The target is a G5 domain-containing protein from Finegoldia.

Target sequence: MKKYGEDVAIVEENPKPTKIYDNNLRQGEQIVIKKGTPTIKKLYYEDINGQPTIKKEEIIEEGSPTVIRVGTKGIVNDLNVSKSDM

Starting minibinder sequence: PKIIIEELFDRKRKDGLPYAINVYIIDEEIMQSIRITFPFMKKSQREIARKVAEIAAKRFNGEIEYREKIIDN

In silico complex, binder last:
Amino acid sequence: MKKYGEDVAIVEENPKPTKIYDNNLRQGEQIVIKKGTPTIKKLYYEDINGQPTIKKEEIIEEGSPTVIRVGTKGIVNDLNVSKSDM
Amino acid sequence: PKIIIEELFDRKRKDGLPYAINVYIIDEEIMQSIRITFPFMKKSQREIARKVAEIAAKRFNGEIEYREKIIDN
Repeated sequence: MKKYGEDVAIVEENPKPTKIYDNNLRQGEQIVIKKGTPTIKKLYYEDINGQPTIKKEEIIEEGSPTVIRVGTKGIVNDLNVSKSDM
Repeated sequence: PKIIIEELFDRKRKDGLPYAINVYIIDEEIMQSIRITFPFMKKSQREIARKVAEIAAKRFNGEIEYREKIIDN
């Protein structure tokens, strides 16, 4: 017997992006190299005295984080350039 | 974070009631977000969605914003 659609909520969680630091990019530059997907869950809840209580949680689809390449050129390279000039 | 209650209305429905309610929890600083969708099968679900938004607002010290959206279904 199925109870879908009665006291059910759908939750879409967008995970925190994964950052890859890249010294070939300038500080302040960011490039999205992979679009993430949300984790999708089905929550079965019950309204008890006006308080929603989670009874069961089903993962419908596992998500993946967005991957971002973050520039660092100018932080590390400035130090390296200074050493080379020595 | 920003808390948003979004009521979804079907253009064809004339009774002034939403067919679904979304609660968004959005933290732009860390680029994370959650969307909780309540299908509107009972009037009590409107109250539950508001209570979920209030709990989130208190927990994250955020403000609640109300929105409406009309959908062609």

None of these binders has been made or tested, and all structures and binding effects are computed predictions.

The first variant is F38→L, on the binder's third strand, where the phenylalanine rests against the target's A9 and Y45. Introducing it lowers the predicted affinity, so the starting design remains the baseline. The variant has no reliable modelled pose. Leucine is also hydrophobic, but it may lack the broad aromatic face needed to cover both target residues.

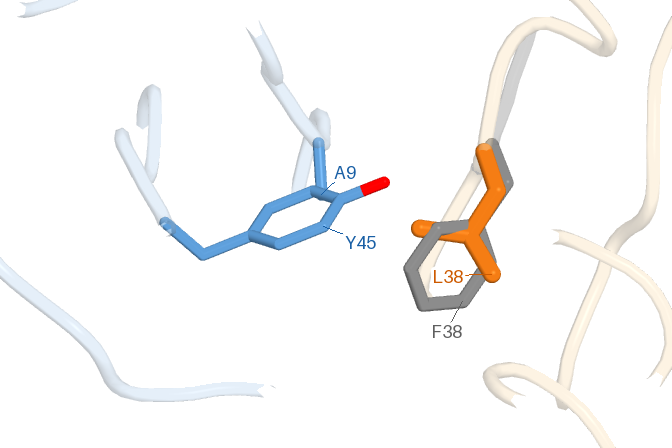
F38→L beside the target's A9 and Y45, with the old side chain gray, the new one orange and target residues blue. Each close-up shows one of several predicted models, with close polar atoms joined by dashes; the description keeps to bonds found in a majority of the models.

M31→D replaces a methionine on the same strand that touches the target's P17 and I68. Predicted binding is on par with the baseline, which stays in place. Aspartate keeps P17 but misses I68, and the binder's K51 stops packing against the target's G50. Neither lost contact seems essential.

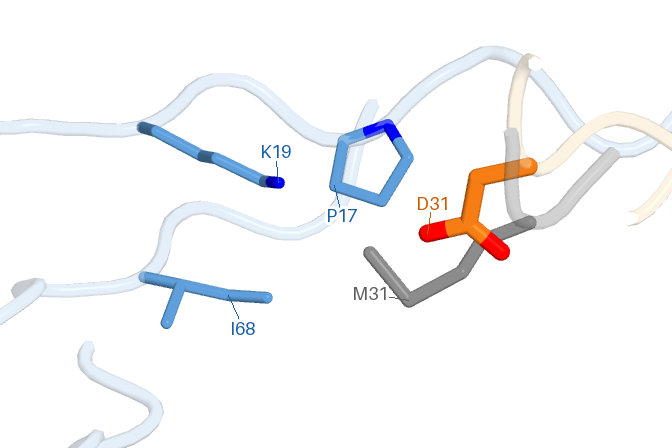
M31→D with the target's P17, K19 and I68.

Next door, Q32 lies against the target's K16. Given Q32→R, the model expects essentially unaltered binding, and glutamine stays. Arginine makes the same contact, perhaps because its long, flexible chain can lie beside the lysine while holding its own positive charge away.

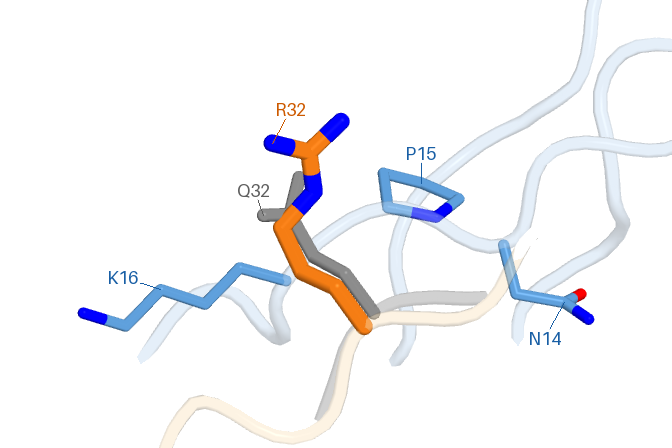
Q32→R with the target's N14, P15 and K16.

N61 sits in a binder loop with no lasting target contact. In the N61→G variant, the predicted interaction is preserved, and the baseline is unchanged. Glycine makes no contact either, so the interface has nothing direct to gain or lose.

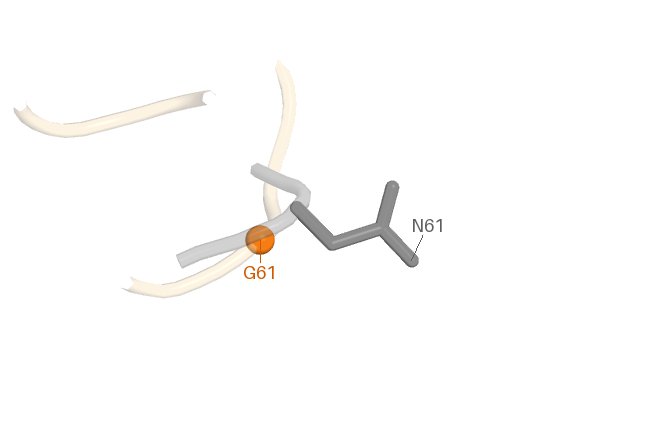
N61→G, with no target residue near enough to draw.

I30→E alters the loop just before the third strand, where isoleucine only grazes the target's K16 and P17. Predicted binding goes up sharply, and this variant becomes the baseline. Glutamate forms a salt bridge with that lysine, and the binder's Q32 gains contact with the target's P15. The likely lesson is that a poorly used hydrophobic side chain next to a target charge is a good place for the opposite charge.

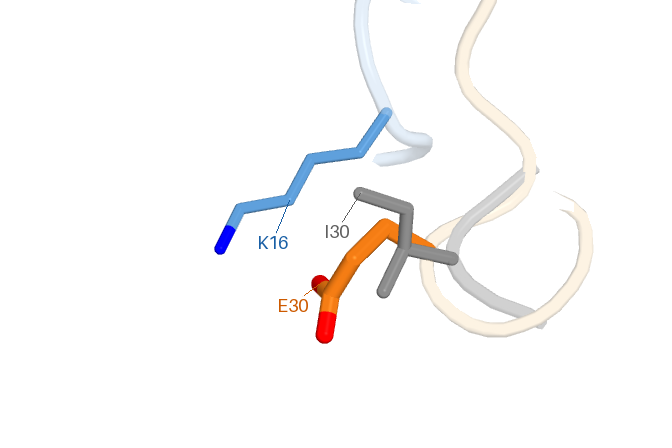
I30→E with the target's K16.

Q32→R is tried on this new background, where glutamine touches the target's P15 and K16. Introducing it keeps the predicted affinity about level, so it is not adopted. Arginine retains both contacts, apparently serving as well as glutamine without adding anything.

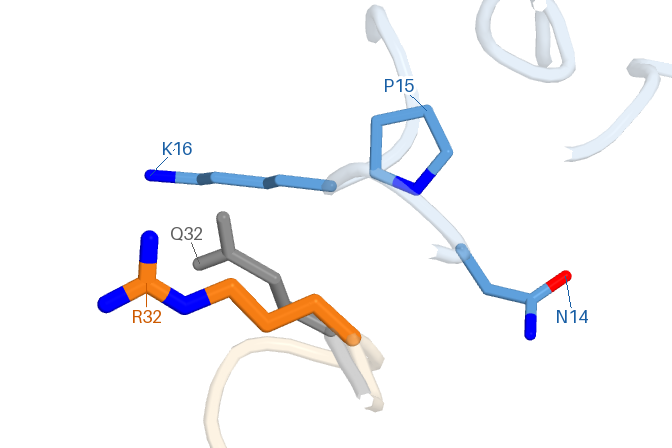
Q32→R on the E30 background, with the target's N14, P15 and K16.

P18→G + M31→D changes a loop proline with no steady target contact and the methionine resting on the target's P17. Predicted binding is better than the baseline's, and both substitutions are carried forward. G18 makes no lasting contact and D31 still rests on P17, so the contacts do not explain the gain. M31→D was neutral alone, but on an earlier background, so neither substitution can take sole credit.

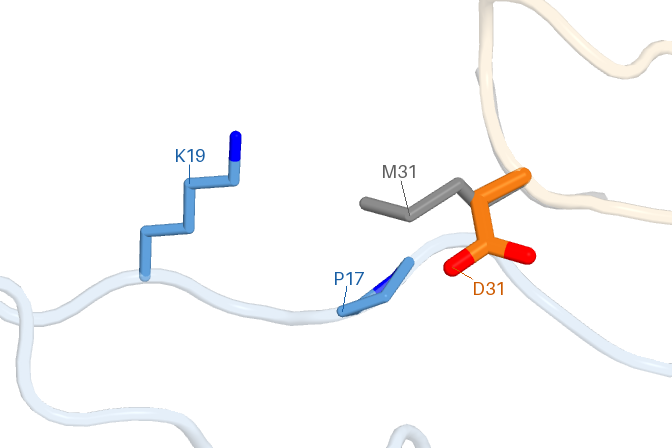
M31→D in the double variant, with the target's P17 and K19.

Q32→L replaces the glutamine that still lies against the target's K16. The model expects greatly diminished binding, and the variant is set aside. Leucine holds no steady contact and the pose shifts. The binder's S33 gains packing against the target's N14, but E30 loses its salt bridge and K51 loses the target's P52. Since glutamine and arginine both fit, this position probably needs a long side chain with a polar tip.

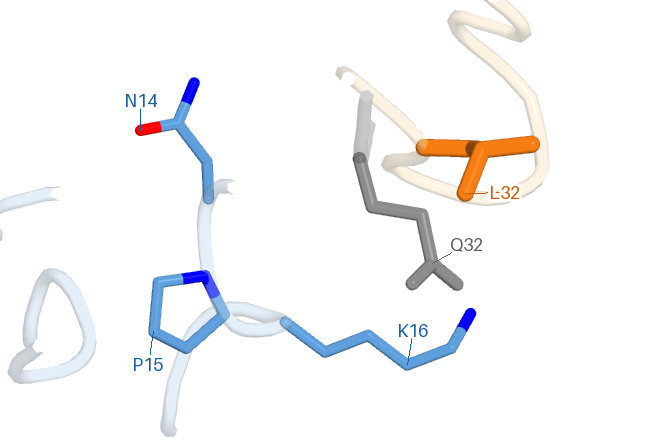
Q32→L with the target's N14, P15 and K16.

The binder's R35 engages the target's E12 through backbone hydrogen bonding, packing and a salt bridge. In the R35→D variant, the predicted interaction is severely weakened, so arginine stays. No dependable pose emerges. Reversing the charge probably turns attraction to E12 into repulsion, right where the binder's strand pairs with the target's.

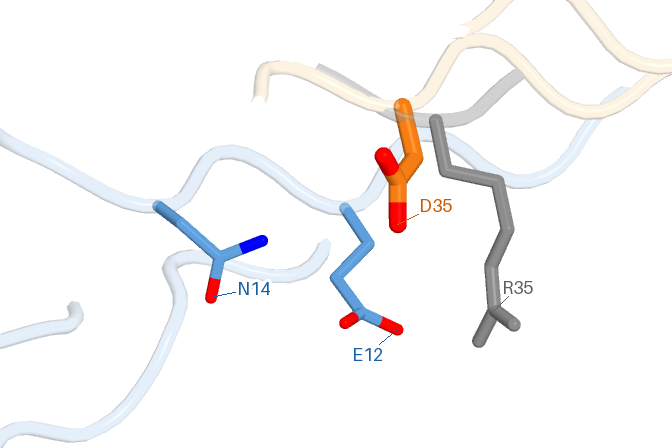
R35→D laid onto the earlier design's pose, with the target's E12 and N14.

E30→H + V52→I changes the glutamate bridging to the target's K16 and a helix valine touching the target's P52. Predicted binding goes down, and the baseline stands. Histidine merely brushes the target's K16 and P17, and isoleucine has no steady contact, although the binder's Q45 gains a hydrogen bond to the target's D7. The missing salt bridge is a plausible cause, but the two effects cannot be separated.

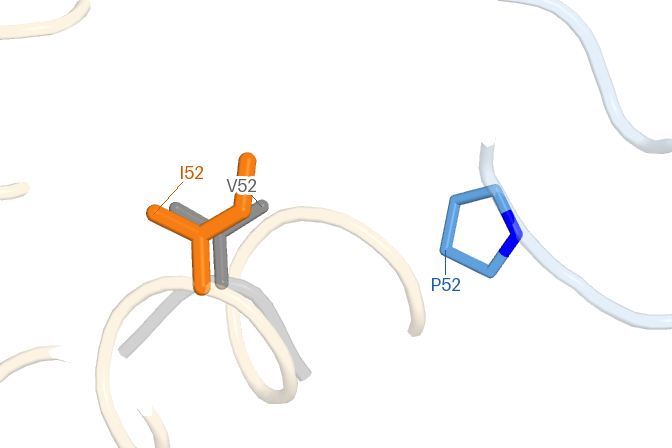
V52→I in the double variant, with the target's P52.

Farther along the binder's helix, A56 has no lasting contact with the target. Introducing A56→L raises the predicted affinity, making this the new baseline. Leucine packs against the target's I54. The longer side chain probably spans a gap that alanine's methyl group cannot, extending the helix's share of the interface.

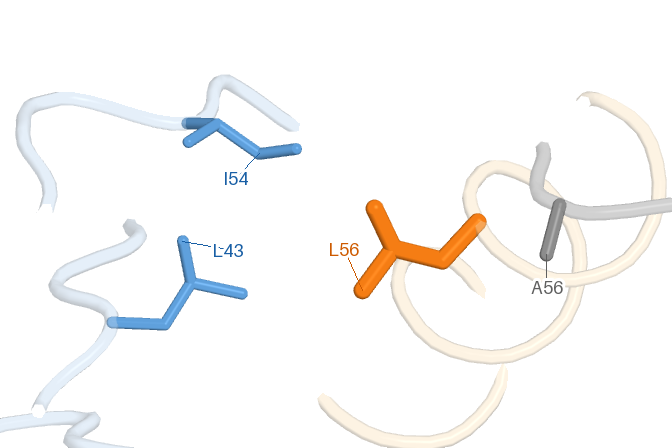
A56→L with the target's L43 and I54, the old binder laid onto the new pose.

E30→D + I48→D alters the salt bridge partner of the target's K16 and a helix isoleucine lying on the target's Y45 and D47. Predicted binding is far worse than the baseline's, and neither substitution is kept. The shorter D30 touches the lysine without forming the bridge, while D48 puts a negative charge near the target's D7 and D47. Lost attraction and added repulsion may both contribute.

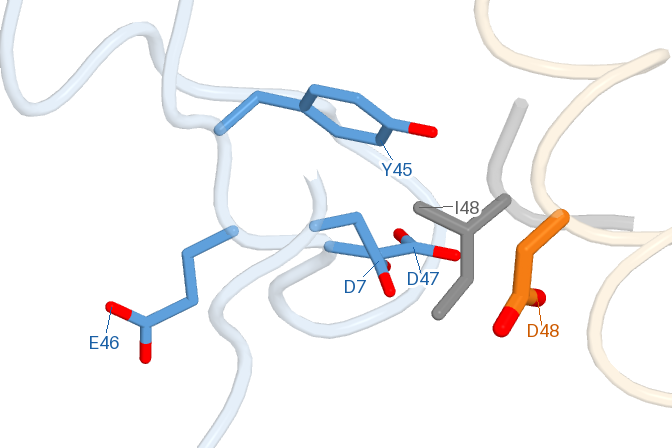
I48→D in the double variant, with the target's D7, Y45, E46 and D47.

M41→S + I48→T changes that same isoleucine along with a loop methionine touching the target's Y4. Given this pair, the model expects binding to be about unaltered, and the baseline is retained. Serine loses Y4, threonine keeps the target's Y45 and D47, and the binder's V52 gains contact with the target's I54. Threonine is branched like isoleucine and uncharged, which may explain why it fits beside these acidic residues.

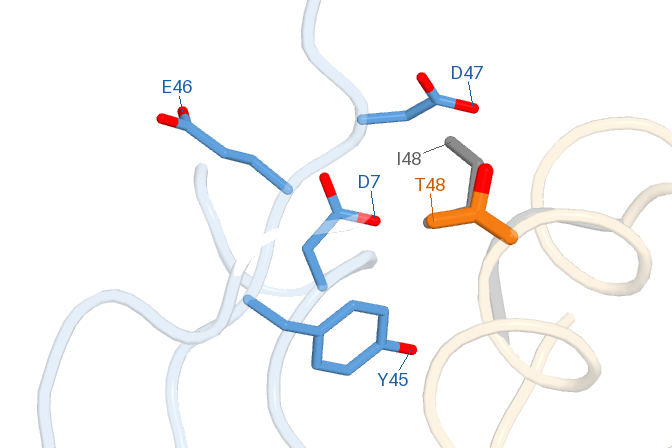
I48→T in the double variant, with the target's D7, Y45, E46 and D47.

N61→G is revisited on the current baseline, where the asparagine still has no steady target contact. In this variant, the predicted interaction is greatly weakened, so N61 stays. Glycine has no contact either, leaving the drop unexplained by the interface. A substitution that was neutral on one background need not be neutral on another.

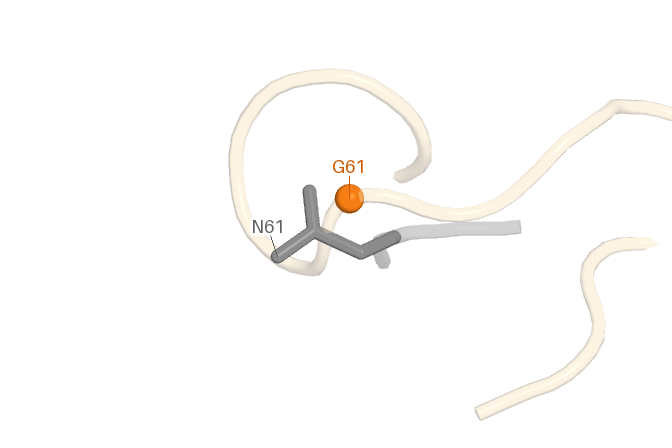
N61→G on the later background, with no target residue near enough to draw.

I25→V trims a residue on the binder's second strand that makes no lasting target contact. Predicted binding goes down, and isoleucine is kept. Valine makes no contact itself, but the helix contacts change. The binder's V52, I55 and L56 lose the target's Y45, P52 and I54 respectively, while I48 gains the target's P52. I25 may help position the helix from within the binder.

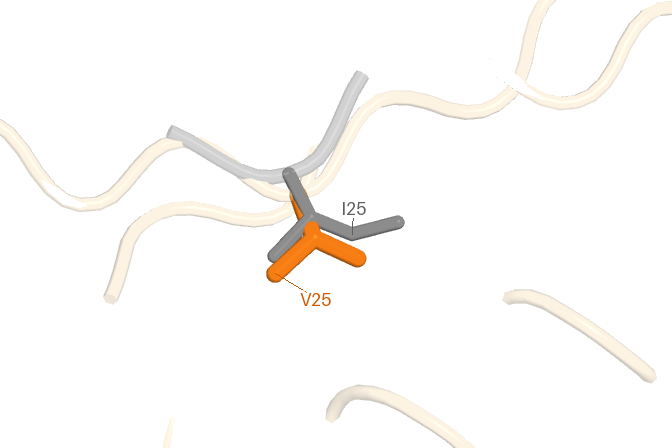
I25→V, with no target residue near enough to draw.

Y66, on the binder's fourth strand, also has no steady contact with the target. Introducing Y66→F keeps the predicted affinity about the same, and the baseline holds. Phenylalanine likewise stays off the interface, and the tyrosine's hydroxyl appears to matter little.

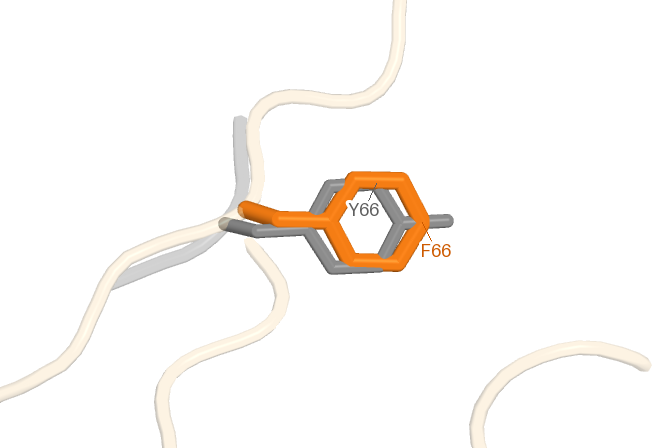
Y66→F, with no target residue near enough to draw.

L17→K places a charge in a binder loop where leucine makes no lasting target contact. Predicted binding is worse than the baseline's, so leucine remains. Lysine forms no steady contact, but the binder's V52 moves from the target's Y45 to its P52, and K51 gains a hydrogen bond to the backbone of the target's G50. The effect is probably indirect, and these shifts do not clearly account for it.

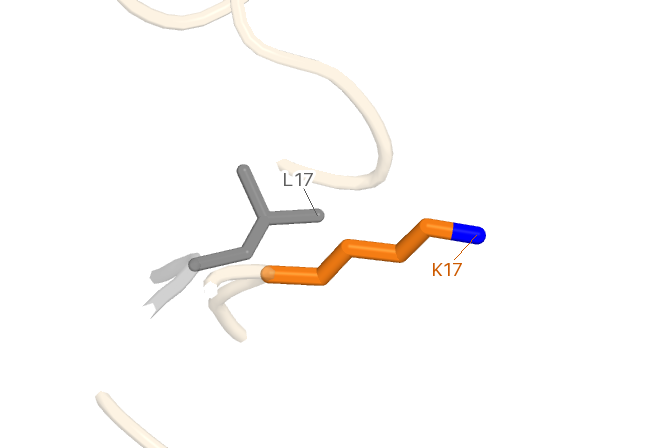
L17→K, with no target residue near enough to draw.

L56→Q swaps the leucine resting on the target's I54 for a polar residue. The model expects largely unaltered binding, and leucine is retained. Glutamine packs against the target's L43 instead, and the binder's K51 gains a hydrogen bond to the backbone of the target's G50. With both leucine and glutamine serving, reach seems to matter more here than strict hydrophobicity.

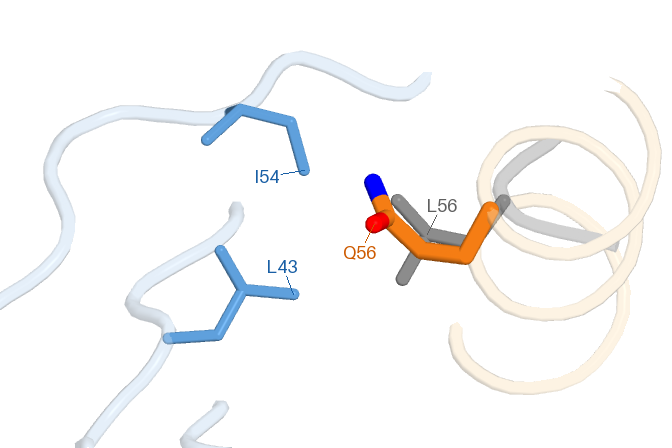
L56→Q with the target's L43 and I54.

T37, on the third strand, hydrogen bonds backbone to backbone with the target's I10. In the T37→S variant, the predicted interaction is preserved, and the baseline stays. Serine keeps the same bond, which does not involve the side chain, so threonine's methyl group is probably dispensable.

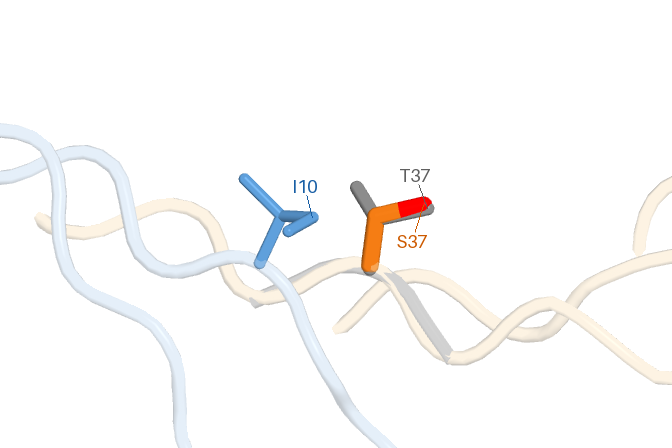
T37→S with the target's I10.

The best design overall carries P18→G + I30→E + M31→D + A56→L. It has a confidently modelled interface and is predicted to bind far better than the starting design.

Final sequence: PKIIIEELFDRKRKDGLGYAINVYIIDEEEDQSIRITFPFMKKSQREIARKVAEILAKRFNGEIEYREKIIDN

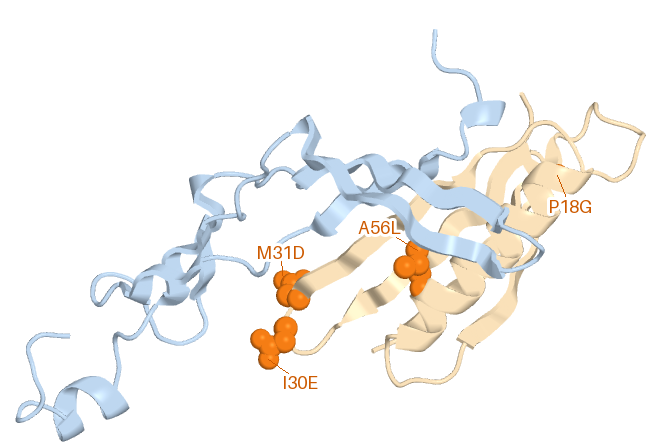
The final complex, with the target pale blue, the binder pale orange and the side chains that differ from the start as orange spheres.

The predictions favor a binder that pairs a strand with the target's, using the backbone of S33, R35 and T37 against the target's N14, E12 and I10, while I34 and I36 pack against the target's E13 and V11. Along and just before this strand, they favor glutamate at 30 for the target's K16, a long polar residue at 32, arginine at 35 for the target's E12, and an aromatic ring at 38 over the target's A9 and Y45. Position 31 tolerates methionine or aspartate, and 37 threonine or serine.

On the binder's helix, the models favor an uncharged, branched residue at 48 against the target's Y45 and D47, and a side chain at 56 long enough to reach the target's I54 or L43. Between them, K51 forms a salt bridge with the target's D47, and V52 and I55 cover the target's Y45 and P52.

The predictions argue against leucine at 32 or 38, against placing acidic residues by the target's E12, D7 or D47, and against giving up the salt bridge to its K16. They also favor keeping the binder's L17, I25 and N61, since substitutions there can lower predicted binding without touching the target.